A nanobody against a Streptosporangium anti-sigma factor antagonist

The surface that this nanobody covered was made of helices and an adjoining loop on its target, an anti-sigma factor antagonist from Streptosporangium. It mixed hydrophobic side chains with polar and charged ones. All structures here were computed, and the direction of each binding change was a prediction that no measurement confirmed.

Target sequence: MRKLQGWEGQGRKLDTSIEDGPESAFTATSGLHGTTLVVRASGELDYCHTSVLRAELGRAWEGLRSPTLILDLSALTFCDSSGIGELLQARHHGLEEGVRLILTGVQGNLARRLNLAGLTQVFEVFPSLTEALEVA

Starting nanobody: QLQLVETGGGLVKPGGSLRLSCVVSGFGVSDSLMAWVRQAPGKELEWVSDILALVGLTYYADSVKGRFTISTDNAKNTLYLQMSSLKPEDTAVYYCARVFGASPFEDYYWGQGTQVTVSS

Co-folded model of the target and the binder:
């Protein structure tokens, strides 16, 4: 039986991300789905915005009640080497804390950049948030 | 065929320094995420440091940050760990590893290890 049927009241989004202006280049928000914490990153993850993701992940680590955190990257539109570095930082933090980090929504340019950096197999990746939640 | 060979371990007094080397063959040291991992006697494996040299990224466990430095020399196809301000709790076998998958330690290709002993 699948636990995730959609967004009708199963997940909770925290409206705590703060970005100036209506066309923010990057935002990160977190929410619980059952006991699993999901962080969603949207926009351009580059040198100017890695601290926004780092701050949201920091809050997520503190609120974690299960051994798994899901980082949903399906709404990323750009990622450079600084963004890749932040993903690796999250992985290293998970290794130190015994937390399983799962990425989802790795597609298009992000998938290509991870492949070019030799990192495609280094991250645990699922095609969709639904599938990631089933193994969490 | 892939080979990783660690050298440079030894006995050192607290506060001392050592430089570990890992000569890599069968692949380029810059082509993969490379790691140092240690195992103290009777303890589980502990990740120490990673480097992705192709994009210039380095990472350290909190227990070694500020004291250890990971680096590569592409001409020699060699990975290094410069250790300073060594403490008795740094005593361990140190392994050079190539990370090839997501499962910690299970998806690593390992060297043979080199012993570091920090003792008065």
């Amino acid at each position: 039986m699948r636990k995730l049927q959609g967004w009708e009241g199963q997940g909770r989004k925290l409206d705590t991300s703060i970005e100036d202006g209506p066309e923010s280049a990057f935002t990160a928000t977190s929410g619980l789905h059952g006991t699993t914490l999901v962080v969603r990153a949207s926009g351009e993850l580059d040198y100017c915005h890695t601290s926004v993701l780092r701050a949201e992940l920091g809050r997520a680590w503190e609120g974690l009640r299960s051994p798994t955190l899901i980082l949903d990257l399906s709404a990323l539109t750009f990622c450079d080497s600084s963004g890749i570095g932040e993903l690796l930082q999250a992985r290293h933090h998970g290794l130190e804390e015994g937390v399983r980090l799962i990425l989802t929504g790795v597609q298009g340019n992000l998938a290509r950049r991870l492949n070019l950096a030799g990192l495609t197999q280094v991250f645990e990746v699922f095609p969709s948030l639904t599938e990631a939640l089933e193994v969490a | 065929q892939l080979q990783l060979v660690e050298t440079g371990g030894g006995l050192v007094k607290p506060g001392g320094s050592l430089r570990l080397s890992c000569v890599v063959s069968g692949f380029g040291v810059s082509d993969s995420l490379m790691a140092w991992v240690r195992q103290a006697p009777g303890k589980e494996l502990e990740w120490v440091s990673d480097i992705l040299a192709l994009v210039g990224l380095t990472y350290y466990a909190d227990s070694v940050k500020g004291r250890f430095t990971i680096s590569t020399d592409n001409a020699k196809n060699t990975l290094y760990l410069q250790m300073s301000s060594l403490k008795p709790e740094d005593t361990a076998v140190y392994y050079c590893a190539r990370v090839f998958g997501a499962s910690p330690f299970e998806d690593y290709y390992w060297g043979q290890g080199t012993q570091v002993t920090v003792s008065s």

Residues were numbered sequentially along each chain, without an antibody numbering scheme. The site comprised the target's helical stretch from Ser81 to Glu96, a second helical patch at Leu116 and Ala117, and the loop from Gly118 to Glu124. Each round mutated the working design, the best variant up to that point, and was compared with it.

Round 1 changed binder Tyr59 to Lys in CDR2. The tyrosine lay against target Gly85, Leu88, Gln89 and His92 and hydrogen-bonded to the Gly85 backbone. The mutation tended to worsen predicted binding and was dropped. No reliable pose emerged, but a flexible, charged chain was probably a poor substitute for a broad ring on this helix.

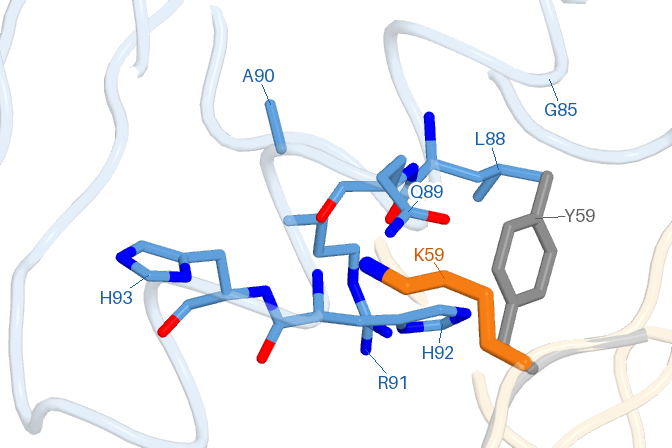
Tyr59 to Lys, overlaid on the earlier pose near target Gly85, Leu88, Gln89 and His92, with the old side chain gray, the new one orange and target residues blue. Throughout, dashed lines are the polar contacts of just the one model drawn; the text follows the consensus of the predictions, so the two can differ.

Round 2 changed binder Gly101 to Gln in CDR3, where the glycine only grazed target Arg91, Gln121 and Val122. The computed call was that binding went down, so glycine stayed. The variant could not be placed with confidence; perhaps the loop had little room for a side chain here.

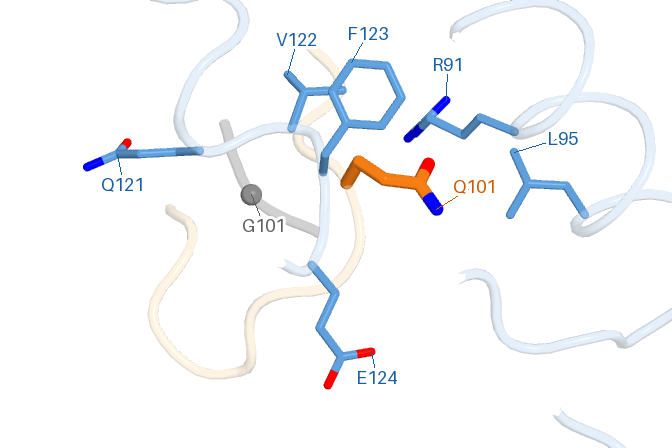
Gly101 to Gln, overlaid on the earlier pose near target Arg91, Gln121 and Val122.

Round 3 changed binder Ala102 to Arg. The alanine touched target Phe123 and Glu124, and its backbone hydrogen-bonded to that of Gln121. Next to the working design, the variant was predicted to bind worse and was set aside. Arginine might have seemed a natural partner for Glu124, but there was no dependable structure to support that pairing or explain the loss.

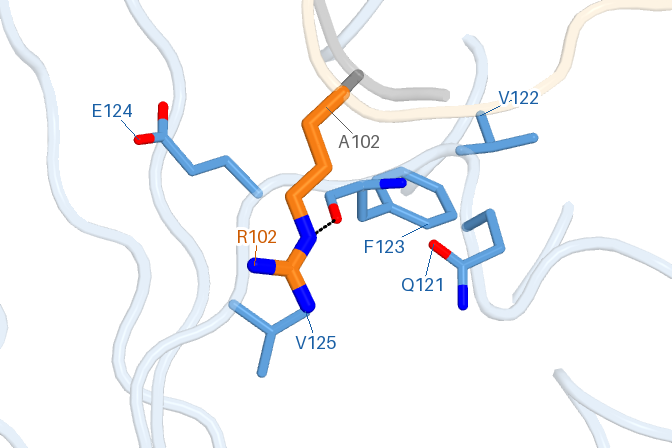
Ala102 to Arg, beside target Gln121, Phe123 and Glu124.

Round 4 changed binder Leu57 to Phe in CDR2. The leucine rested only on target Gly85. Upon this mutation, the complex was predicted to form far more readily, and the variant became the working design. The phenylalanine covered target Gly85, Leu88, Gln89 and His92. Glycine leaves a shallow hollow on a helix, which the flat ring probably filled better.

The surrounding interface shifted too. Binder Leu52, Leu54 and Val55 gained contact with target Leu88, Ala117 and Ser81, respectively. Binder Leu33 left target Val122, binder Trp47 left target Glu96, and binder Asp50 lost its salt bridge to target Arg91.

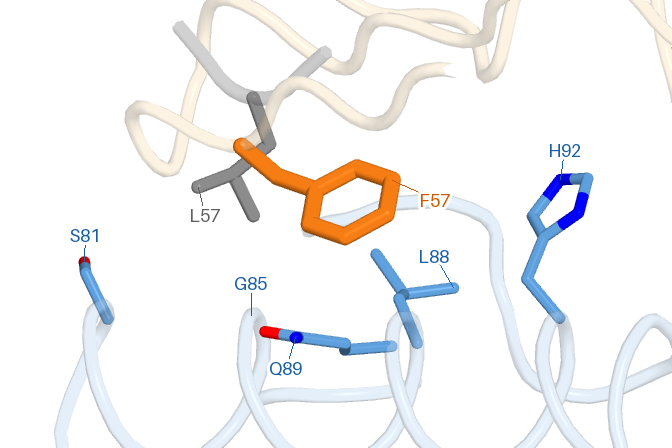
Leu57 to Phe, beside target Gly85, Leu88, Gln89 and His92.

Round 5 changed binder Gly101 to Tyr, with the glycine still just brushing target Arg91, Gln121 and Val122. This mutation tended to worsen modelled binding greatly and was not kept. No trustworthy pose was found. As with glutamine, added bulk or the loss of glycine's backbone freedom may have disturbed CDR3.

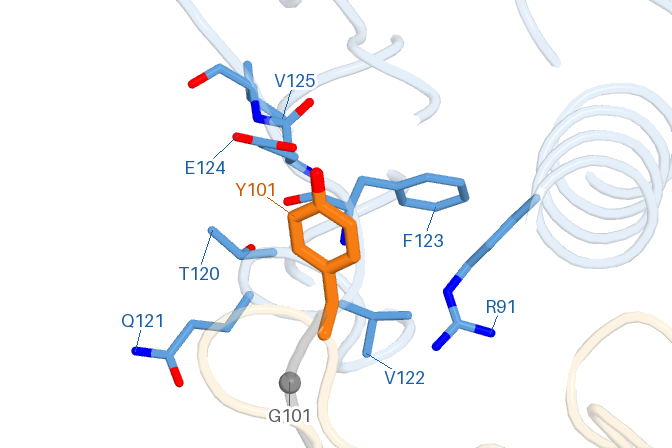
Gly101 to Tyr, overlaid on the earlier pose near target Arg91, Gln121 and Val122.

Round 6 changed binder Phe100 to Val. The ring had only marginal contact with target Gln121 and Val122. The call for predicted binding was flat, and the working design stood. Valine skimmed the same two residues, suggesting that the large ring had contributed little to the interface.

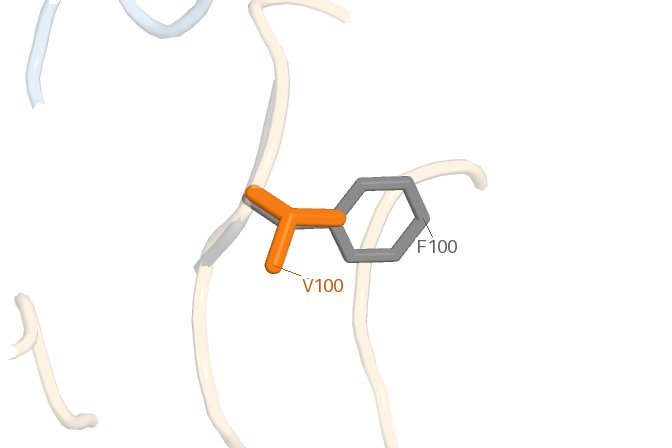
Phe100 to Val, with no target residue near enough to be drawn.

Round 7 changed binder Tyr59 to Phe. By then the tyrosine lay against target Gln89, His92 and Glu96, with a hydrogen bond to Glu96. Compared with the working design, the variant was computed to bind far worse, so tyrosine remained. Phenylalanine touched target Leu88 and His92 and made no hydrogen bond. The contacts that binder Leu52, Leu54 and Val55 had gained in round 4 disappeared, although the Asp50 salt bridge returned and binder Leu33 and Val99 met target Val122. The hydroxyl may have helped hold the whole of CDR2 in position.

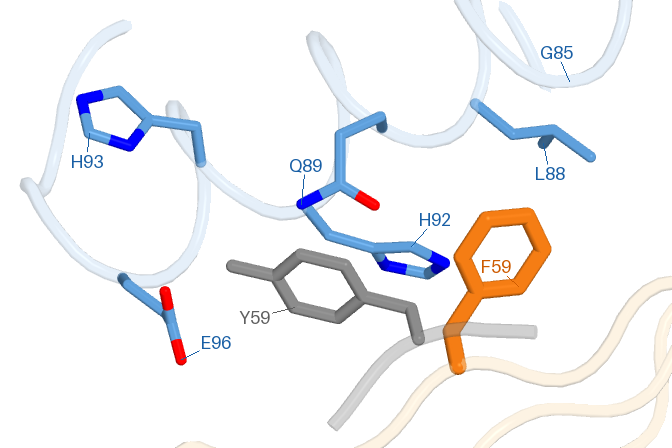
Tyr59 to Phe, beside target Leu88, Gln89, His92 and Glu96.

Round 8 combined three binder mutations: Leu54 to Ile, Gly101 to Met and Ala102 to Tyr. Leu54 touched target Ala117, Gly101 grazed target Arg91, Gln121 and Val122, and Ala102 shared a backbone hydrogen bond with Gln121. Upon these mutations, the complex was expected to form far less readily, and all three were discarded. The variant had no reliable pose. Earlier rounds made the loss of Gly101 a suspect, but its share could not be separated.

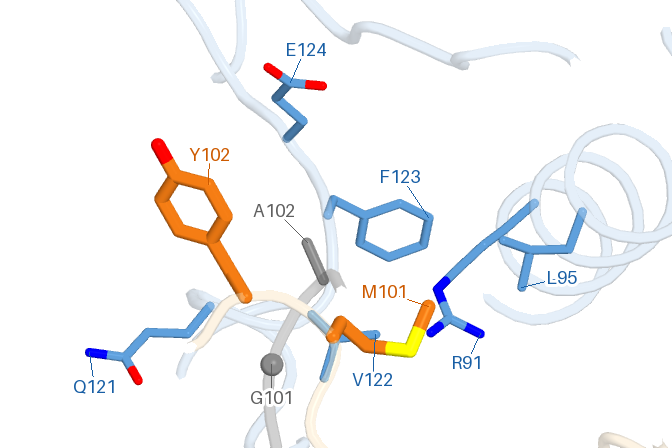
Ala102 to Tyr and Gly101 to Met, overlaid on the earlier pose near target Arg91, Gln121 and Glu124.

Round 9 changed binder Leu54 to Ser, replacing the side chain that rested on target Ala117. This mutation tended to improve predicted binding and entered the working design. Serine made no persistent contact with the target, so contacts did not explain the gain. A small polar residue may simply have suited this edge of the interface.

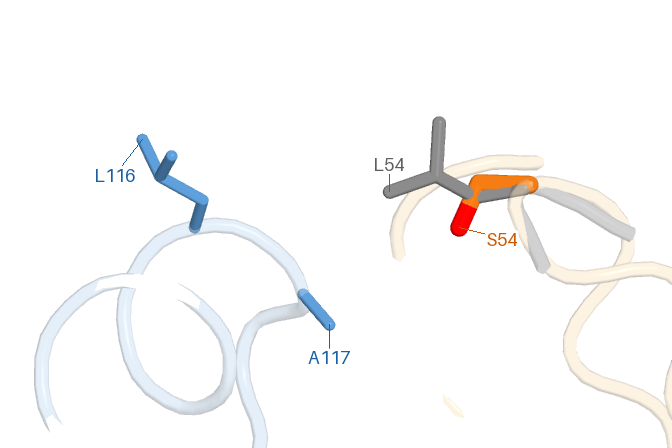
Leu54 to Ser, beside target Leu116 and Ala117.

Round 10 changed binder Phe100 to Met, Ala102 to Pro and Pro104 to Arg. Phe100 skimmed target Gln121 and Val122, Ala102 bonded to the Gln121 backbone, and Pro104 lay on target Leu95. The computed call was that binding went up, and all three were carried forward.

Met100 scarcely reached target Gln121, while Pro102 settled against target Val122 and Glu124 without the old backbone bond. Arg104 kept the Leu95 contact and added a hydrogen bond to target His92. The backbone of binder Gly101 gained a hydrogen bond to target Arg91, and binder Tyr59 let go of target Glu96. Proline may have stiffened the loop while arginine supplied reach, but no single mutation could be credited.

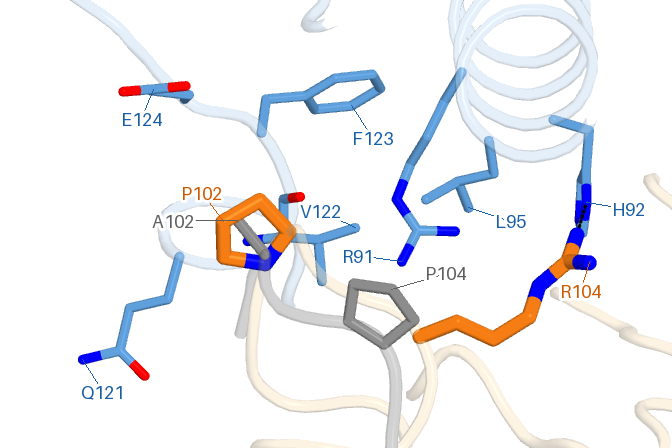
Ala102 to Pro and Pro104 to Arg, beside target His92, Leu95, Val122 and Glu124.

Round 11 changed binder Val55 to Tyr. The valine sat against target Ser81 and Ile84. Next to the working design, the variant was predicted to bind worse and was dropped. Tyrosine kept both contacts and reached target Ala117, while binder Tyr59 and Pro102 picked up target Leu88 and Phe123, respectively. However, binder Leu52 and Phe57 came off Leu88, and binder Leu33 came off target Leu119. The larger residue probably displaced more valuable hydrophobic packing.

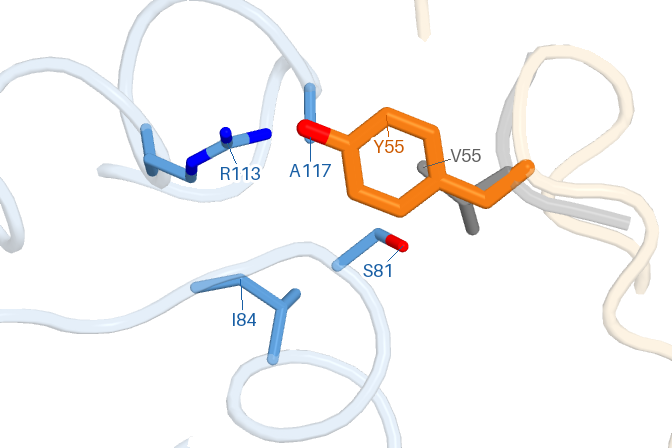
Val55 to Tyr, with the old binder overlaid on the new pose near target Ser81, Ile84 and Ala117.

Round 12 changed binder Pro102 to Trp, Ser103 to Gly and Arg104 to His. On the target, the proline touched Val122 and Glu124, the serine grazed Arg91, and the arginine engaged His92 and Leu95. Upon these mutations, the modelled complex formed less readily, and none was kept. Trp102 lay on target Phe123 and Glu124, Gly103 brushed target Arg91 and Leu95, and His104 had no lasting contact. Binder Met100 and Gly101 gained interactions with target Gln121. Losing the arginine's contacts may have outweighed these, although the effects were not separated.

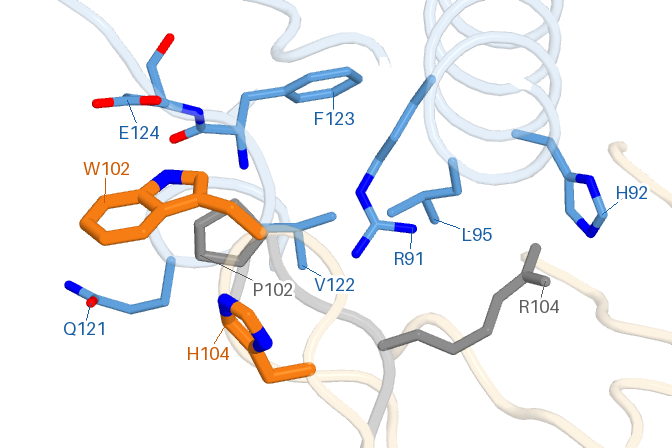
Pro102 to Trp and Arg104 to His, beside target His92, Leu95, Phe123 and Glu124.

Round 13 changed binder Asp31 to Asn in CDR1, together with Ser103 to Asp and Arg104 to Tyr. Asp31 lightly touched target Leu116, Ala117 and Gly118, Ser103 grazed target Arg91, and Arg104 held target His92 and Leu95. The combination tended to worsen predicted binding sharply and was rejected. Without a credible pose the cause stayed open, though Arg104 had again been removed.

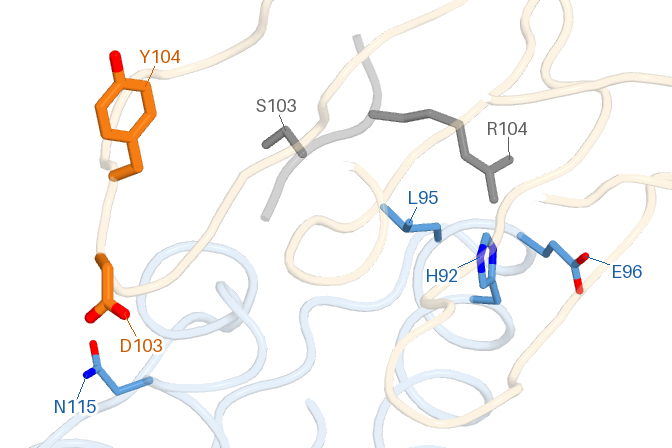
Arg104 to Tyr and Ser103 to Asp, overlaid on the earlier pose near target His92, Leu95 and Glu96.

Round 14 changed binder Phe57 to Tyr, adding a hydroxyl to the ring that covered target Gly85, Leu88, Gln89 and His92. Here the call for computed binding was flat, and phenylalanine stayed. Tyrosine kept all of those contacts except His92, which binder Asp50 also lost, while binder Arg104 gained a salt bridge to target Glu96. These changes may have roughly cancelled.

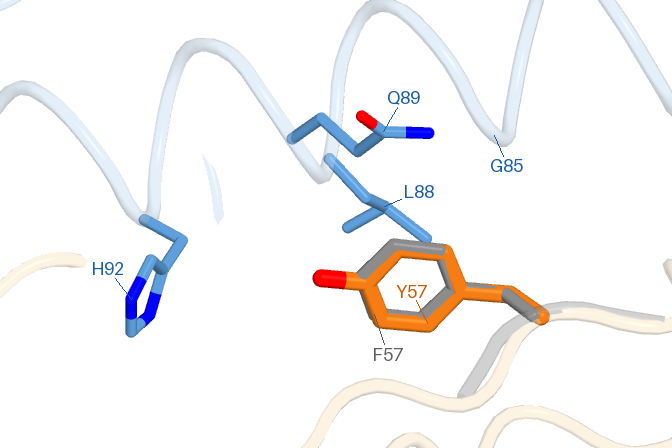
Phe57 to Tyr, beside target Gly85, Leu88, Gln89 and His92.

Round 15 changed binder Leu33 to Val in CDR1, where the leucine leaned on target Leu119. Against the working design, the variant was expected to bind worse, so leucine was retained. Valine only grazed target Leu88 and Leu119. It was probably too short to maintain the hydrophobic contact, and a new backbone hydrogen bond between binder Pro102 and target Arg91 did not appear to compensate.

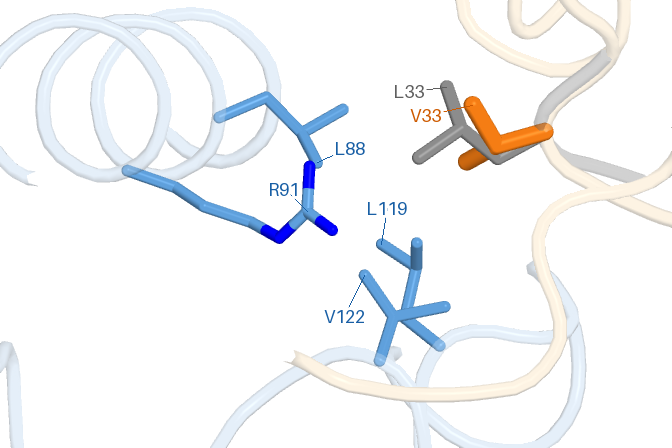
Leu33 to Val, beside target Leu88, Leu119 and Val122.

Round 16 changed binder Phe57 to Leu, removing the ring from target Gly85, Leu88, Gln89 and His92. Upon this reversal, the complex was predicted to form less readily, and Phe57 stayed. Leucine reached only Gly85. Binder Tyr59 gained Leu88, but binder Leu33 and Val55 lost target Leu119 and Ile84, respectively. Together with rounds 4 and 14, this suggested that an aromatic ring was the useful feature here.

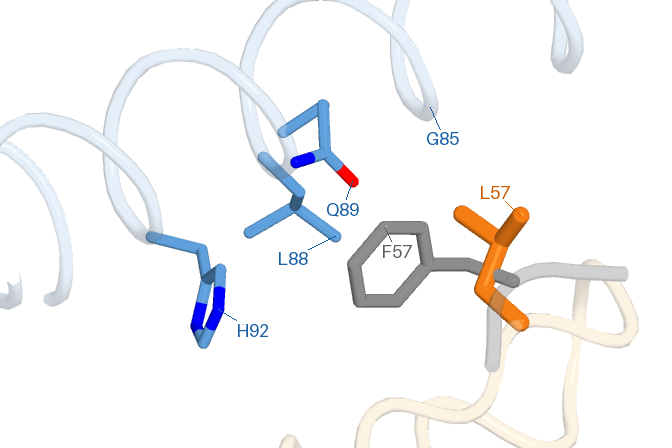
Phe57 to Leu, beside target Gly85, Leu88, Gln89 and His92.

Round 17 changed binder Gly101 to Leu. The glycine backbone now hydrogen-bonded to target Arg91. The mutation tended to worsen computed binding by a wide margin and was discarded. Leucine lacked that bond and merely brushed target Gln121 and Val122. Binder Arg104 lost target His92 and Leu95, although binder Tyr59 regained its hydrogen bond to target Glu96. A side chain here apparently reshaped CDR3, which would also fit the earlier substitutions.

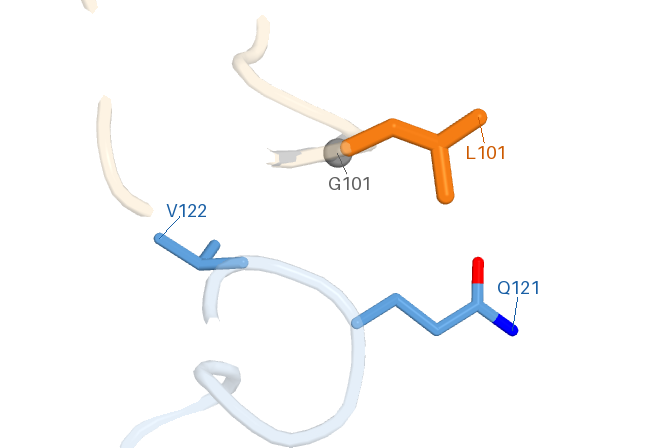
Gly101 to Leu, beside target Gln121 and Val122.

Round 18 changed binder Ser103 to Val. The serine made only glancing contact with target Arg91. Next to the working design, the variant was predicted to bind about equally well and was not adopted. Valine found no consistent partner, while binder Tyr59 gained a hydrogen bond to target Glu96. The side chain at 103 seemed to contribute little directly.

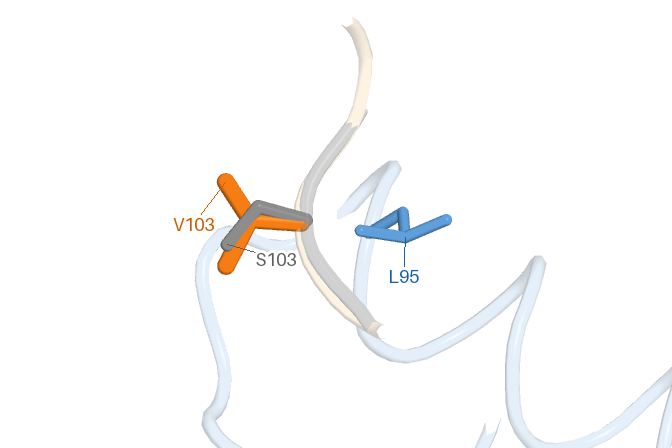
Ser103 to Val, beside target Leu95.

The best design overall was therefore the one from round 10, which was predicted to bind far better than the start. It carried Leu54 to Ser, Leu57 to Phe, Phe100 to Met, Ala102 to Pro and Pro104 to Arg.

Final nanobody: QLQLVETGGGLVKPGGSLRLSCVVSGFGVSDSLMAWVRQAPGKELEWVSDILASVGFTYYADSVKGRFTISTDNAKNTLYLQMSSLKPEDTAVYYCARVMGPSRFEDYYWGQGTQVTVSS

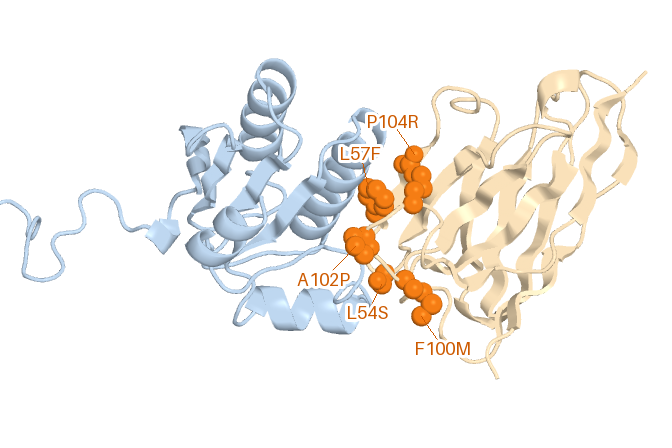
The whole final complex, with the target pale blue, the binder pale orange and the side chains that differ from the start as orange spheres.

The predictions favored a binder that laid an aromatic ring at position 57 over target Gly85, Leu88 and Gln89, with phenylalanine and tyrosine about equal. Around it they favored tyrosine at 59, a compact valine at 55 against target Ser81 and Ile84, and a leucine at 33 long enough to reach target Leu119. Serine was preferred to leucine at 54. Binder Trp47 and Asp50 met target His92, and binder Leu52 and Val99 added hydrophobic contacts, but these four were never varied.

In CDR3, the predictions favored glycine at 101 and, as a set with Met100, proline at 102 against the target loop and arginine at 104 reaching target His92 and Leu95. Positions 100 and 103 each tolerated valine. The changes to avoid were a bulky residue at 101, a large ring at 55, a shorter side chain at 33, and the loss of the ring at 57 or the tyrosine at 59.